Sixteen steps on one helical face: a nanobody against a DUF4398 domain protein

We begin with two sequences. The target is a DUF4398 domain-containing protein from Gammaproteobacteria, and the sequence shown may be only one domain of it.

Target sequence: MNNYLKPFAIGSLIVCLAACSPPAQEPDVDLVVLKQEIQQHTERLYWIHLRLDTASTEIADAQAAAQEGNVSAAGYHAGEAYRSIERADEALLELGEQLQKMVNLDQR

The binder is a nanobody, a single antibody domain of 112 residues. Residues in both chains are numbered sequentially, so the binder's numbers follow no antibody scheme.

Starting binder: EVQLVESGGGLVQAGGSLRLSCVASGIDVSTALLAWYRQPPGNERDWVATILYRVVDYADSVKGRFTVSRDNAKNTLYLQMNSLEPEDTATYYCWDSRNRIWGQGTLVTVSS

In silico complex, binder last:
């Protein structure tokens, strides 16, 4: 007799609880509004990612300039990277504030 | 193999307009993280704009004058440049950030 096969039978039990709940009544406008808000915040995340990606490219250019001994070019690209990071940080803080407003409304 | 080919550069008078194209192969322009950069003669390469999905970010020096768009059927990225100034004179490059691939560049010369 193989004693190692008994533990594998248990995993399906949790799924049944969700299936027993009756569905909500009619679809309502709140779901549509929620999807639109999620999409807007998703686009804000992409915007932050774009700014960070630009900063990474500028850092690579600063490193290449530094290896060539071109101090002026290295400083220029490092400055551009810093500005992109600042813009990304500002957008991240704004996104956090918008998400906190959503949480506060739900707690009412 | 990822390849980016720019075209549409040329000589244009100040105040004029020009549309650059970047035809991509080996990637899907609709989902790629793509950018335009430019290198003025004798100067460092400068960021112009970046696009991901519907989101576009522009350098302050080009906001309101330049517009990025895509044609997914042609797998092509565009840069529409309006109200051109002599300071816009540069070689313009398309950049695929995820694969770290530059195009060959297309020269734009804006004369007064």
């Amino acid at each position: 007799m193989n004693n190692y096969l008994k533990p594998f039978a248990i995993g399906s039990l949790i799924v049944c609880l969700a299936a027993c709940s009756p569905p909500a009544q009619e679809p309502d406008v709140d779901l549509v509004v929620l999807k639109q808000e999620i999409q807007q915040h998703t686009e804000r995340l992409y915007w932050i990612h774009l700014r960070l990606d630009t900063a990474s490219t500028e850092i690579a250019d600063a490193q290449a300039a530094a290896q060539e001994g071109n101090v002026s070019a290295a400083g220029y690209h490092a400055g551009e990277a810093y500005r992109s990071i600042e813009r990304a940080d500002e957008a991240l803080l704004e996104l956090g504030e918008q998400l906190q407003k959503m949480v506060n409304l739900d707690q009412r | 193999e990822v390849q980016l080919v720019e075209s549409g550069g040329g000589l244009v008078q100040a105040g004029g307009s020009l549309r650059l194209s970047c035809v991509a192969s080996g990637i899907d322009v609709s989902t790629a993280l793509l950018a335009w950069y430019r290198q003025p003669p004798g100067n460092e390469r400068d960021w112009v704009a970046t696009i991901l999905y519907r989101v576009v970010d522009y350098a302050d020096s080009v906001k309101g004058r330049f517009t990025v768009s895509r044609d997914n059927a042609k797998n092509t990225l565009y840069l529409q440049m309006n109200s051109l100034e002599p300071e816009d004179t540069a070689t313009y490059y398309c950049w695929d950030s995820r694969n770290r691939i530059w195009g060959q560049g297309t020269l734009v010369t804006v004369s007064s």

Everything said here about structure and binding was computed; none of it was measured.

The site was mostly helical. Its middle offered Tyr46, Trp47 and Leu50 of the target, with charged residues around them: Glu43, Arg51, Asp53 and, further along, Arg87. In the starting model, the binder's second loop lay over this middle. Its Thr50 touched the target's Leu50, its Leu52 covered Tyr46 and Leu50, and its Tyr53 sat against Tyr46. Binder Arg54 paired with Glu43, and binder Asp57 with Arg51. Elsewhere, binder Leu33 and Ser97 both met Asp53, while the framework residues Glu44 and Asp46 reached His77 and Tyr76. Each step below was compared with the current lead, meaning the best design up to that point.

The first step made two replacements, leucine 33 to isoleucine and tyrosine 53 to tryptophan. Should the binder carry both, its affinity for the target was predicted to fall, so the starting design stayed in the lead. Binder Leu33 had rested on Asp53; Ile33 made only marginal contact with His49, Leu50 and Asp53. Trp53 still covered Tyr46, as the tyrosine had. The weaker contact at 33 may have contributed, but the pair was tested together and the blame cannot be divided.

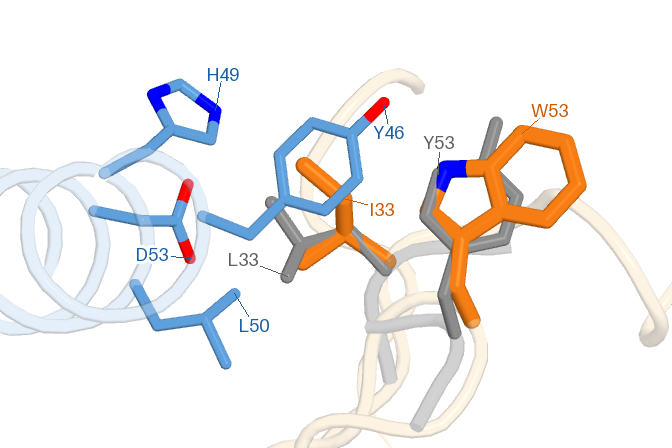
Close-up of leucine 33 to isoleucine and tyrosine 53 to tryptophan, with the old side chains in gray, the new ones in orange and the target's Tyr46, His49, Leu50 and Asp53 in blue. Throughout, dashed lines are the polar contacts of just the one model drawn; only those that persist from model to model count as bonds in the text.

The second step paired threonine 50 to serine with leucine 52 to isoleucine. Together they probably improved binding, by the prediction, and this design became the current lead. Both new side chains kept their predecessors' contacts: Ser50 on Leu50, Ile52 on Tyr46 and Leu50. The difference appeared next door, where binder Leu33 now also reached His49 and Leu50, and binder Trp47 reached Arg51. Perhaps the smaller serine let the neighbors settle closer, though this step alone could not say which replacement mattered.

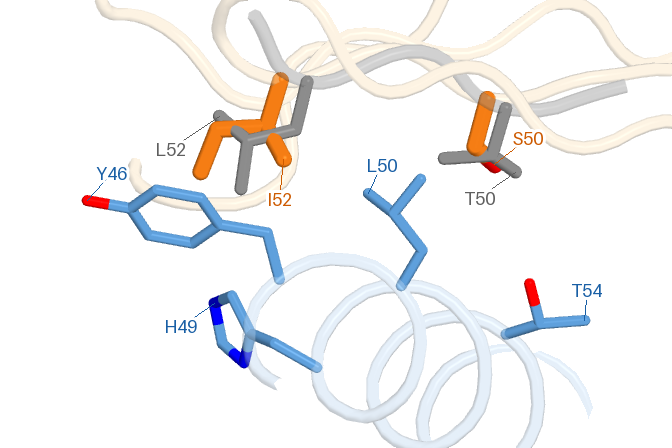
Close-up of threonine 50 to serine and leucine 52 to isoleucine, with the target's His49, Leu50, Tyr46 and Thr54.

Next came valine 55 to phenylalanine with aspartate 57 to phenylalanine. In the binder, when compared with the current lead, the pair was predicted to produce looser binding, and it was set aside. Asp57 had held a salt bridge to Arg51 and a hydrogen bond to Trp47. Phe57 lay over Glu43, Tyr46, Trp47 and Leu50 instead, Phe55 spread toward Gln39 and Thr42, and the whole binder shifted. The likely cost was the lost charge pairing, which a phenylalanine cannot replace, but the two changes were not separated here.

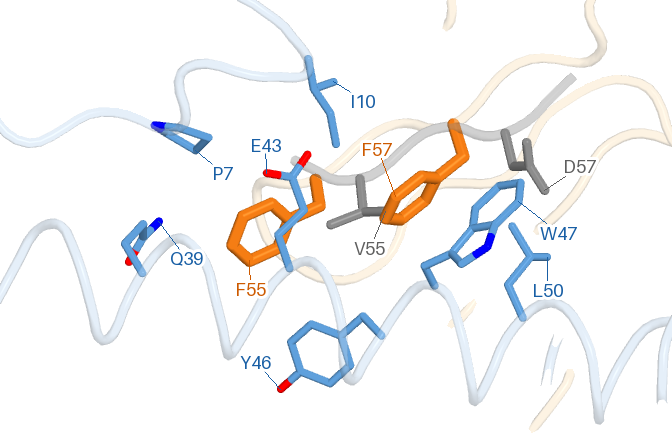
Close-up of valine 55 to phenylalanine and aspartate 57 to phenylalanine, with the target's Pro7, Ile10, Gln39, Glu43, Tyr46, Trp47 and Leu50.

Then serine 50 to aspartate. Against the target, this replacement was predicted to make a much worse binder, and the lead did not change. On paper it had an attraction: Asp50 still touched Leu50 and gained a salt bridge with Arg51. But the binder moved, and its Leu33 let go of His49 and Asp53. One plausible reading is that a charge beside the greasy Leu50 cost more than the new salt bridge returned.

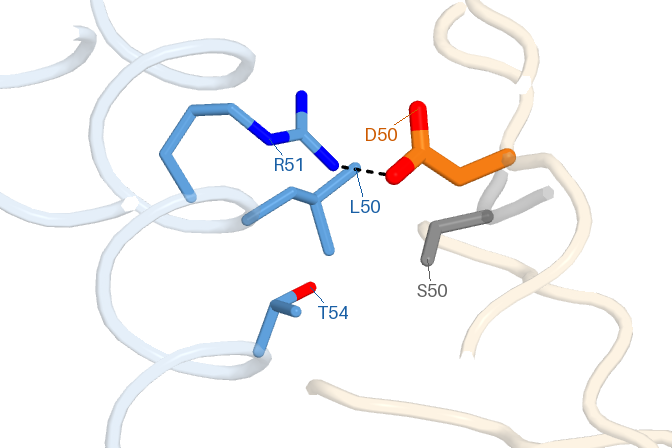
Close-up of serine 50 to aspartate, with the target's Leu50, Arg51 and Thr54.

The following step took isoleucine 52 to leucine, restoring the starting residue while Ser50 stayed. For this variant, the predicted strength of binding persisted at about the same level, and the lead was kept. Leu52 touched Tyr46 and Leu50 exactly as Ile52 had; the two are similar in size and equally nonpolar. This was informative about the second step: with leucine back at 52 the predicted gain remained, so it most likely came from Ser50.

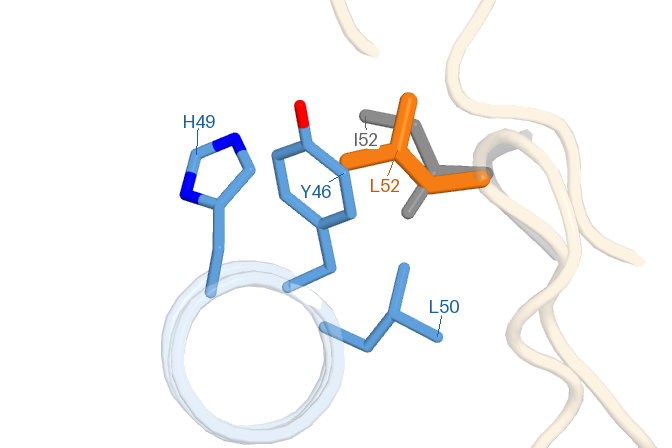
Close-up of isoleucine 52 to leucine, with the target's Tyr46, His49 and Leu50.

At the edge of the second loop, tyrosine 58 was changed to leucine. In comparison to the current lead, the binder carrying it showed no real change in predicted affinity, and it was not carried forward. Tyr58 had only grazed Arg51, and Leu58 had no lasting contact with the target at all. With so little contact to lose, a flat result is unsurprising.

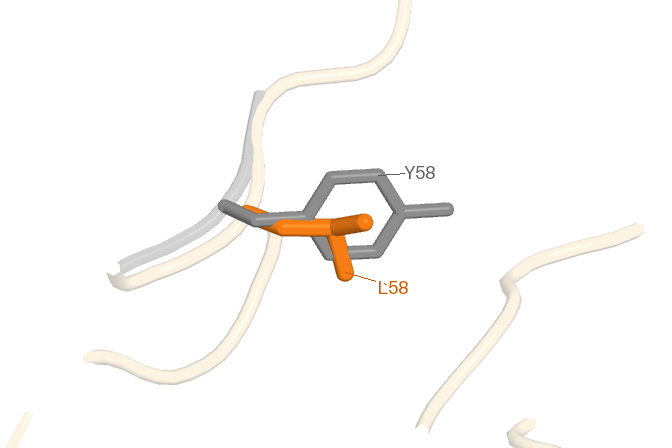
Close-up of tyrosine 58 to leucine, where no target residue lies close enough to be drawn.

Valine 55 to alanine came next. Should the binder carry it, its affinity for the target was predicted to fall, and the lead stood. Val55 had touched Glu43, Tyr46 and Trp47; Ala55 kept the two aromatic residues but lost Glu43. The smaller side chain probably left part of the surface uncovered.

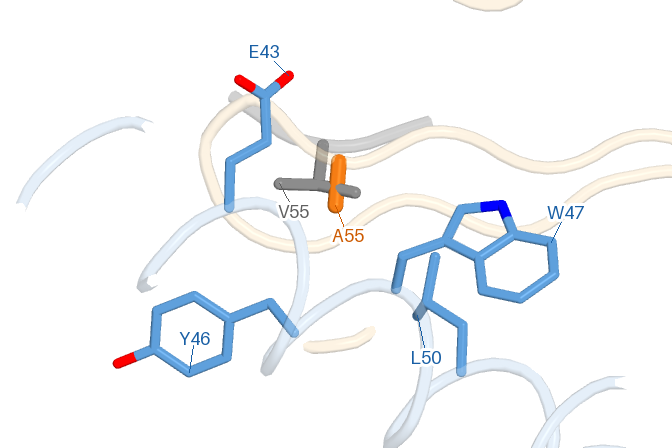
Close-up of valine 55 to alanine, with the target's Glu43, Tyr46, Trp47 and Leu50.

Position 57 was then tested alone, aspartate to serine. The replacement probably impairs binding, and by a large margin in the prediction, so it was dropped. The model gave no dependable placement for this variant, so its new contacts cannot be read. What is known is what Asp57 had been doing: pairing with Arg51 and bonding to Trp47. Serine is polar but carries no charge, so it could not have kept the salt bridge.

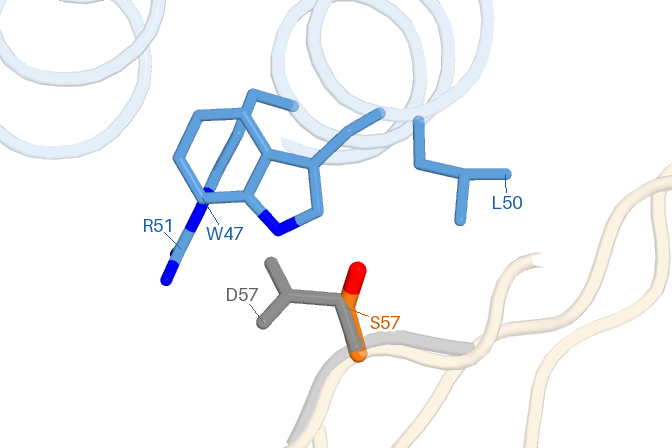
Close-up of aspartate 57 to serine, laid onto the earlier design's pose, with the target's Trp47, Leu50 and Arg51.

Another pair followed, leucine 33 to isoleucine and serine 50 to glutamate. In the binder, when compared with the current lead, these were predicted to produce far looser binding, and the lead remained. Again no reliable pose emerged. In the lead, Leu33 had touched His49, Leu50 and Asp53, and Ser50 had touched Leu50. Glutamate would bring a negative charge to that nonpolar contact, as aspartate had, though the isoleucine may share the blame.

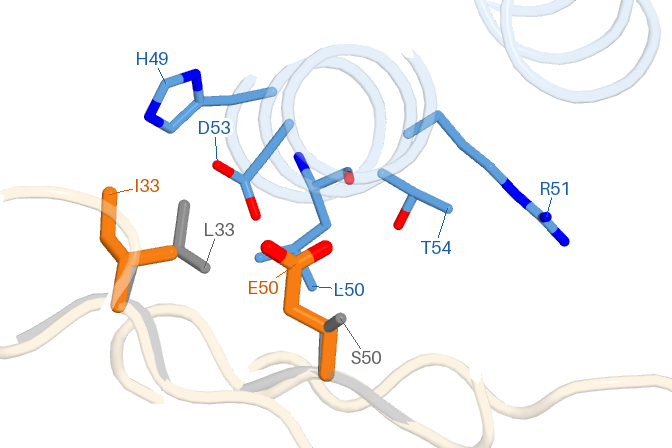
Close-up of leucine 33 to isoleucine and serine 50 to glutamate, laid onto the earlier design's pose, with the target's His49, Leu50, Arg51, Asp53 and Thr54.

In the third loop, arginine 100 was replaced by asparagine. Against the target, this was predicted to make a much worse binder, and it was not kept. Arg100 had only brushed Ala60, and Asn100 had no steady contact. Elsewhere, binder Glu44 lost Tyr76 and binder Asp57 lost its hydrogen bond to Trp47. These changes do not explain why so slight a direct contact should matter so much.

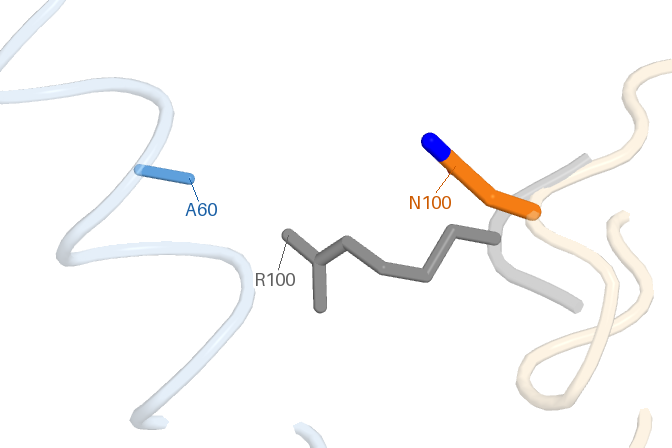
Close-up of arginine 100 to asparagine, with the target's Ala60.

Back at 57, the replacement was aspartate to phenylalanine, this time with Val55 intact. For this variant, the predicted strength of binding shrank greatly, and the lead held. There was no trustworthy pose to inspect. Like serine, phenylalanine cannot pair with Arg51, which fits the idea that this position needs its negative charge.

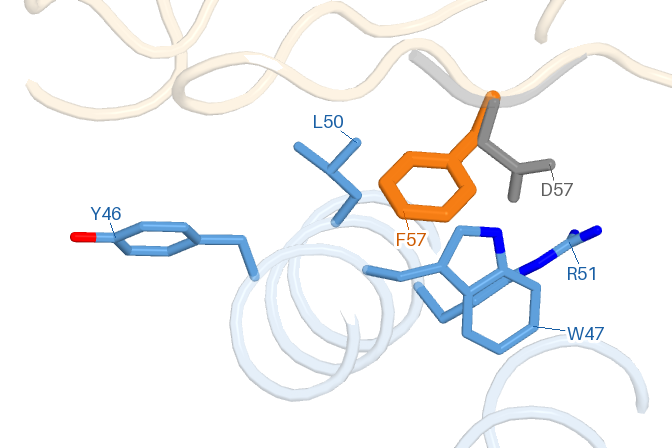
Close-up of aspartate 57 to phenylalanine, laid onto the earlier design's pose, with the target's Tyr46, Trp47, Leu50 and Arg51.

Tyrosine 58 to histidine and serine 97 to phenylalanine were tried together. In comparison to the current lead, the binder carrying both showed a large predicted loss of affinity, and it was rejected. The pose was unreliable once more. Ser97 had made a hydrogen bond to Asp53 that phenylalanine's side chain could not make, and this may be the larger part of the loss. Still, histidine at 58 was never tested separately.

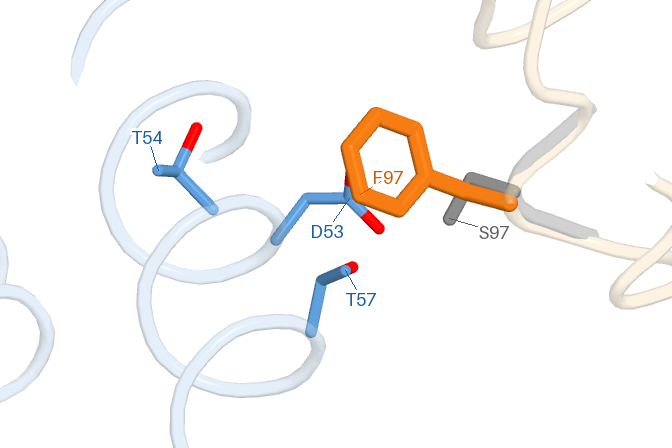
Close-up of serine 97 to phenylalanine, laid onto the earlier design's pose, with the target's Asp53, Thr54 and Thr57.

The next step returned to 52, isoleucine to phenylalanine. Should the binder carry it, its affinity for the target was predicted to rise, and this design became the current lead. Phe52 kept Tyr46 and exchanged Leu50 for His49. Around it, binder Asp57 added a salt bridge to Arg87, Trp95 a hydrogen bond to Asp53, and Arg100 one to Ser56. An aromatic ring probably suits a spot between Tyr46 and His49 better than either aliphatic side chain did.

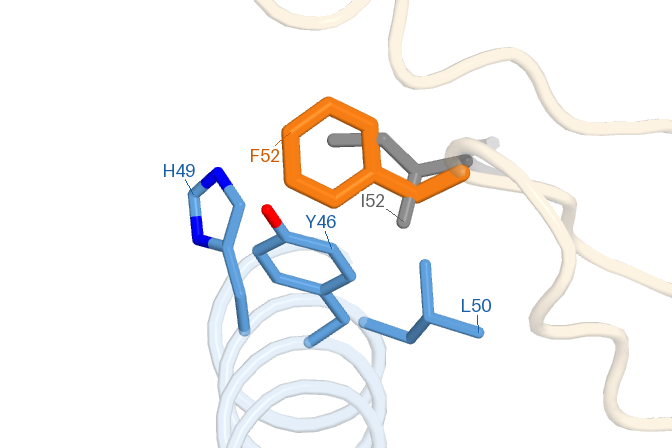
Close-up of isoleucine 52 to phenylalanine, with the target's Tyr46, His49 and Leu50.

On this new lead, tyrosine 53 to leucine was combined with tryptophan 95 to arginine. The pair probably impairs binding, with a large predicted drop, and it went no further. Arg95 did form a salt bridge with Asp53, in place of the tryptophan's hydrogen bond. Leu53, however, left Tyr46 for Glu43, and the binder shifted. Losing the aromatic contact with Tyr46 may have outweighed the added charge pair, but the step does not separate them.

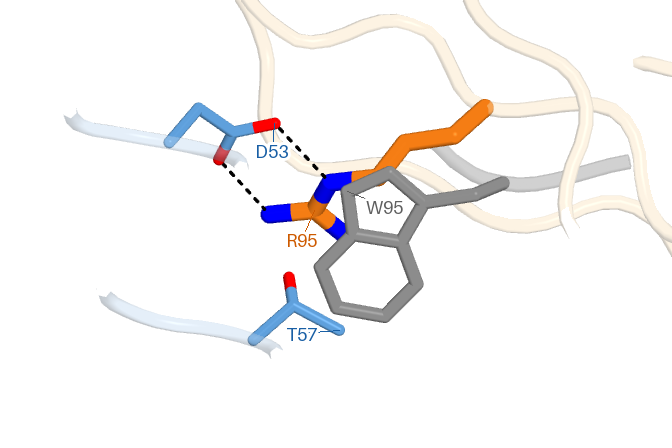
Close-up of tryptophan 95 to arginine, with the target's Asp53 and Thr57.

Two more replacements came together, tyrosine 53 to arginine and serine 97 to aspartate. In the binder, when compared with the current lead, they were predicted to produce far looser binding, and the lead stayed. No dependable pose was found. Aspartate at 97 would set a negative charge near the target's own Asp53, where repulsion is likely, but Arg53 was a second suspect.

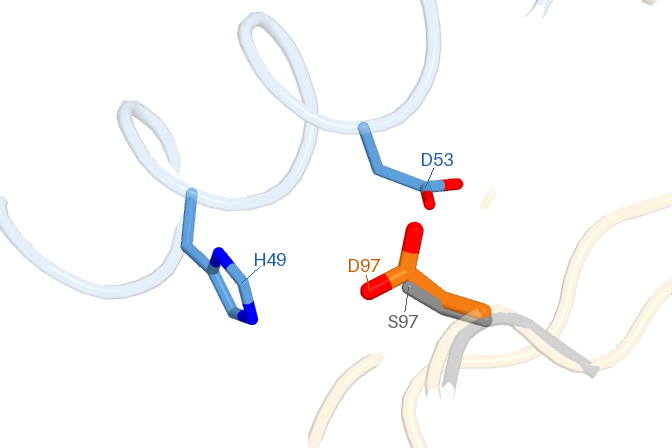
Close-up of serine 97 to aspartate, laid onto the earlier design's pose, with the target's His49 and Asp53.

Tyrosine 53 to arginine was then made by itself. Against the target, it was predicted to make a much worse binder, and it was not adopted. Arg53 still lay over Tyr46, yet the bonds from binder Asp57 to Arg87, Trp95 to Asp53 and Arg100 to Ser56 all disappeared. A charged chain is probably a poorer partner for Tyr46 than an aromatic ring. It also means that Arg53 alone could account for the previous loss, leaving Asp97 unjudged.

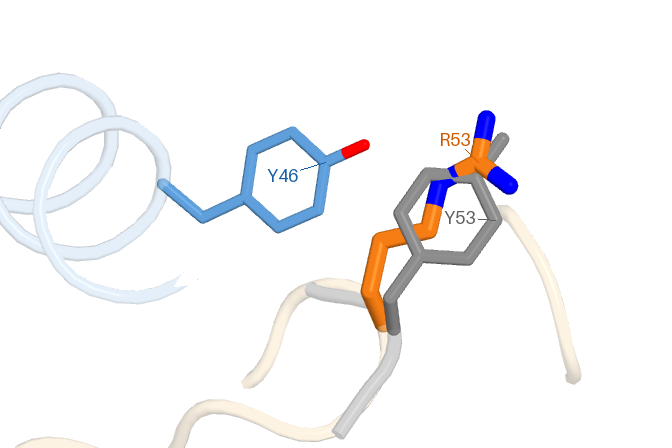
Close-up of tyrosine 53 to arginine, with the target's Tyr46.

The overall best was therefore the design with serine at 50 and phenylalanine at 52, predicted to bind far better than the start.

Final binder: EVQLVESGGGLVQAGGSLRLSCVASGIDVSTALLAWYRQPPGNERDWVASIFYRVVDYADSVKGRFTVSRDNAKNTLYLQMNSLEPEDTATYYCWDSRNRIWGQGTLVTVSS

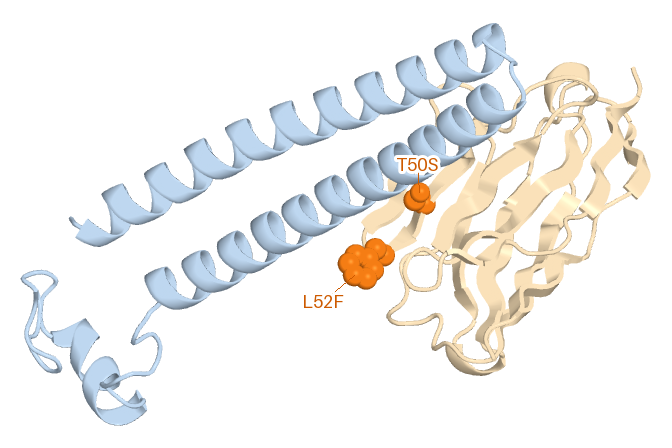
The whole final complex, with the target in pale blue, the binder in pale orange and the side chains that differ from the start as orange spheres.

What, then, does this target want from a binder? The predictions favor a second loop that covers Tyr46, His49 and Leu50 with well-chosen nonpolar and aromatic side chains. Position 52 favored phenylalanine, with leucine and isoleucine about equal behind it. Position 50 favored small, uncharged serine; aspartate was much worse, and glutamate fared badly in a pair. Position 53 is best left as tyrosine: arginine alone was costly, while tryptophan and leucine were only seen in losing pairs. Position 55 favored valine over alanine, with phenylalanine unresolved.

Position 57 gave the steadiest lesson. It appears to need aspartate, facing Arg51 and, in the final model, Arg87; neither serine nor phenylalanine served. In the third loop, keep Arg100, although the reason is unclear, and keep Ser97 near Asp53, with the caution that its replacements were always tested in company. Leu33 carries the same caution. Position 58 tolerated leucine, so it offers some freedom. Above all, avoid placing a negative charge against Leu50 or removing the one that meets Arg51, and do not count a new salt bridge as a gain until the rest of the interface is seen to hold.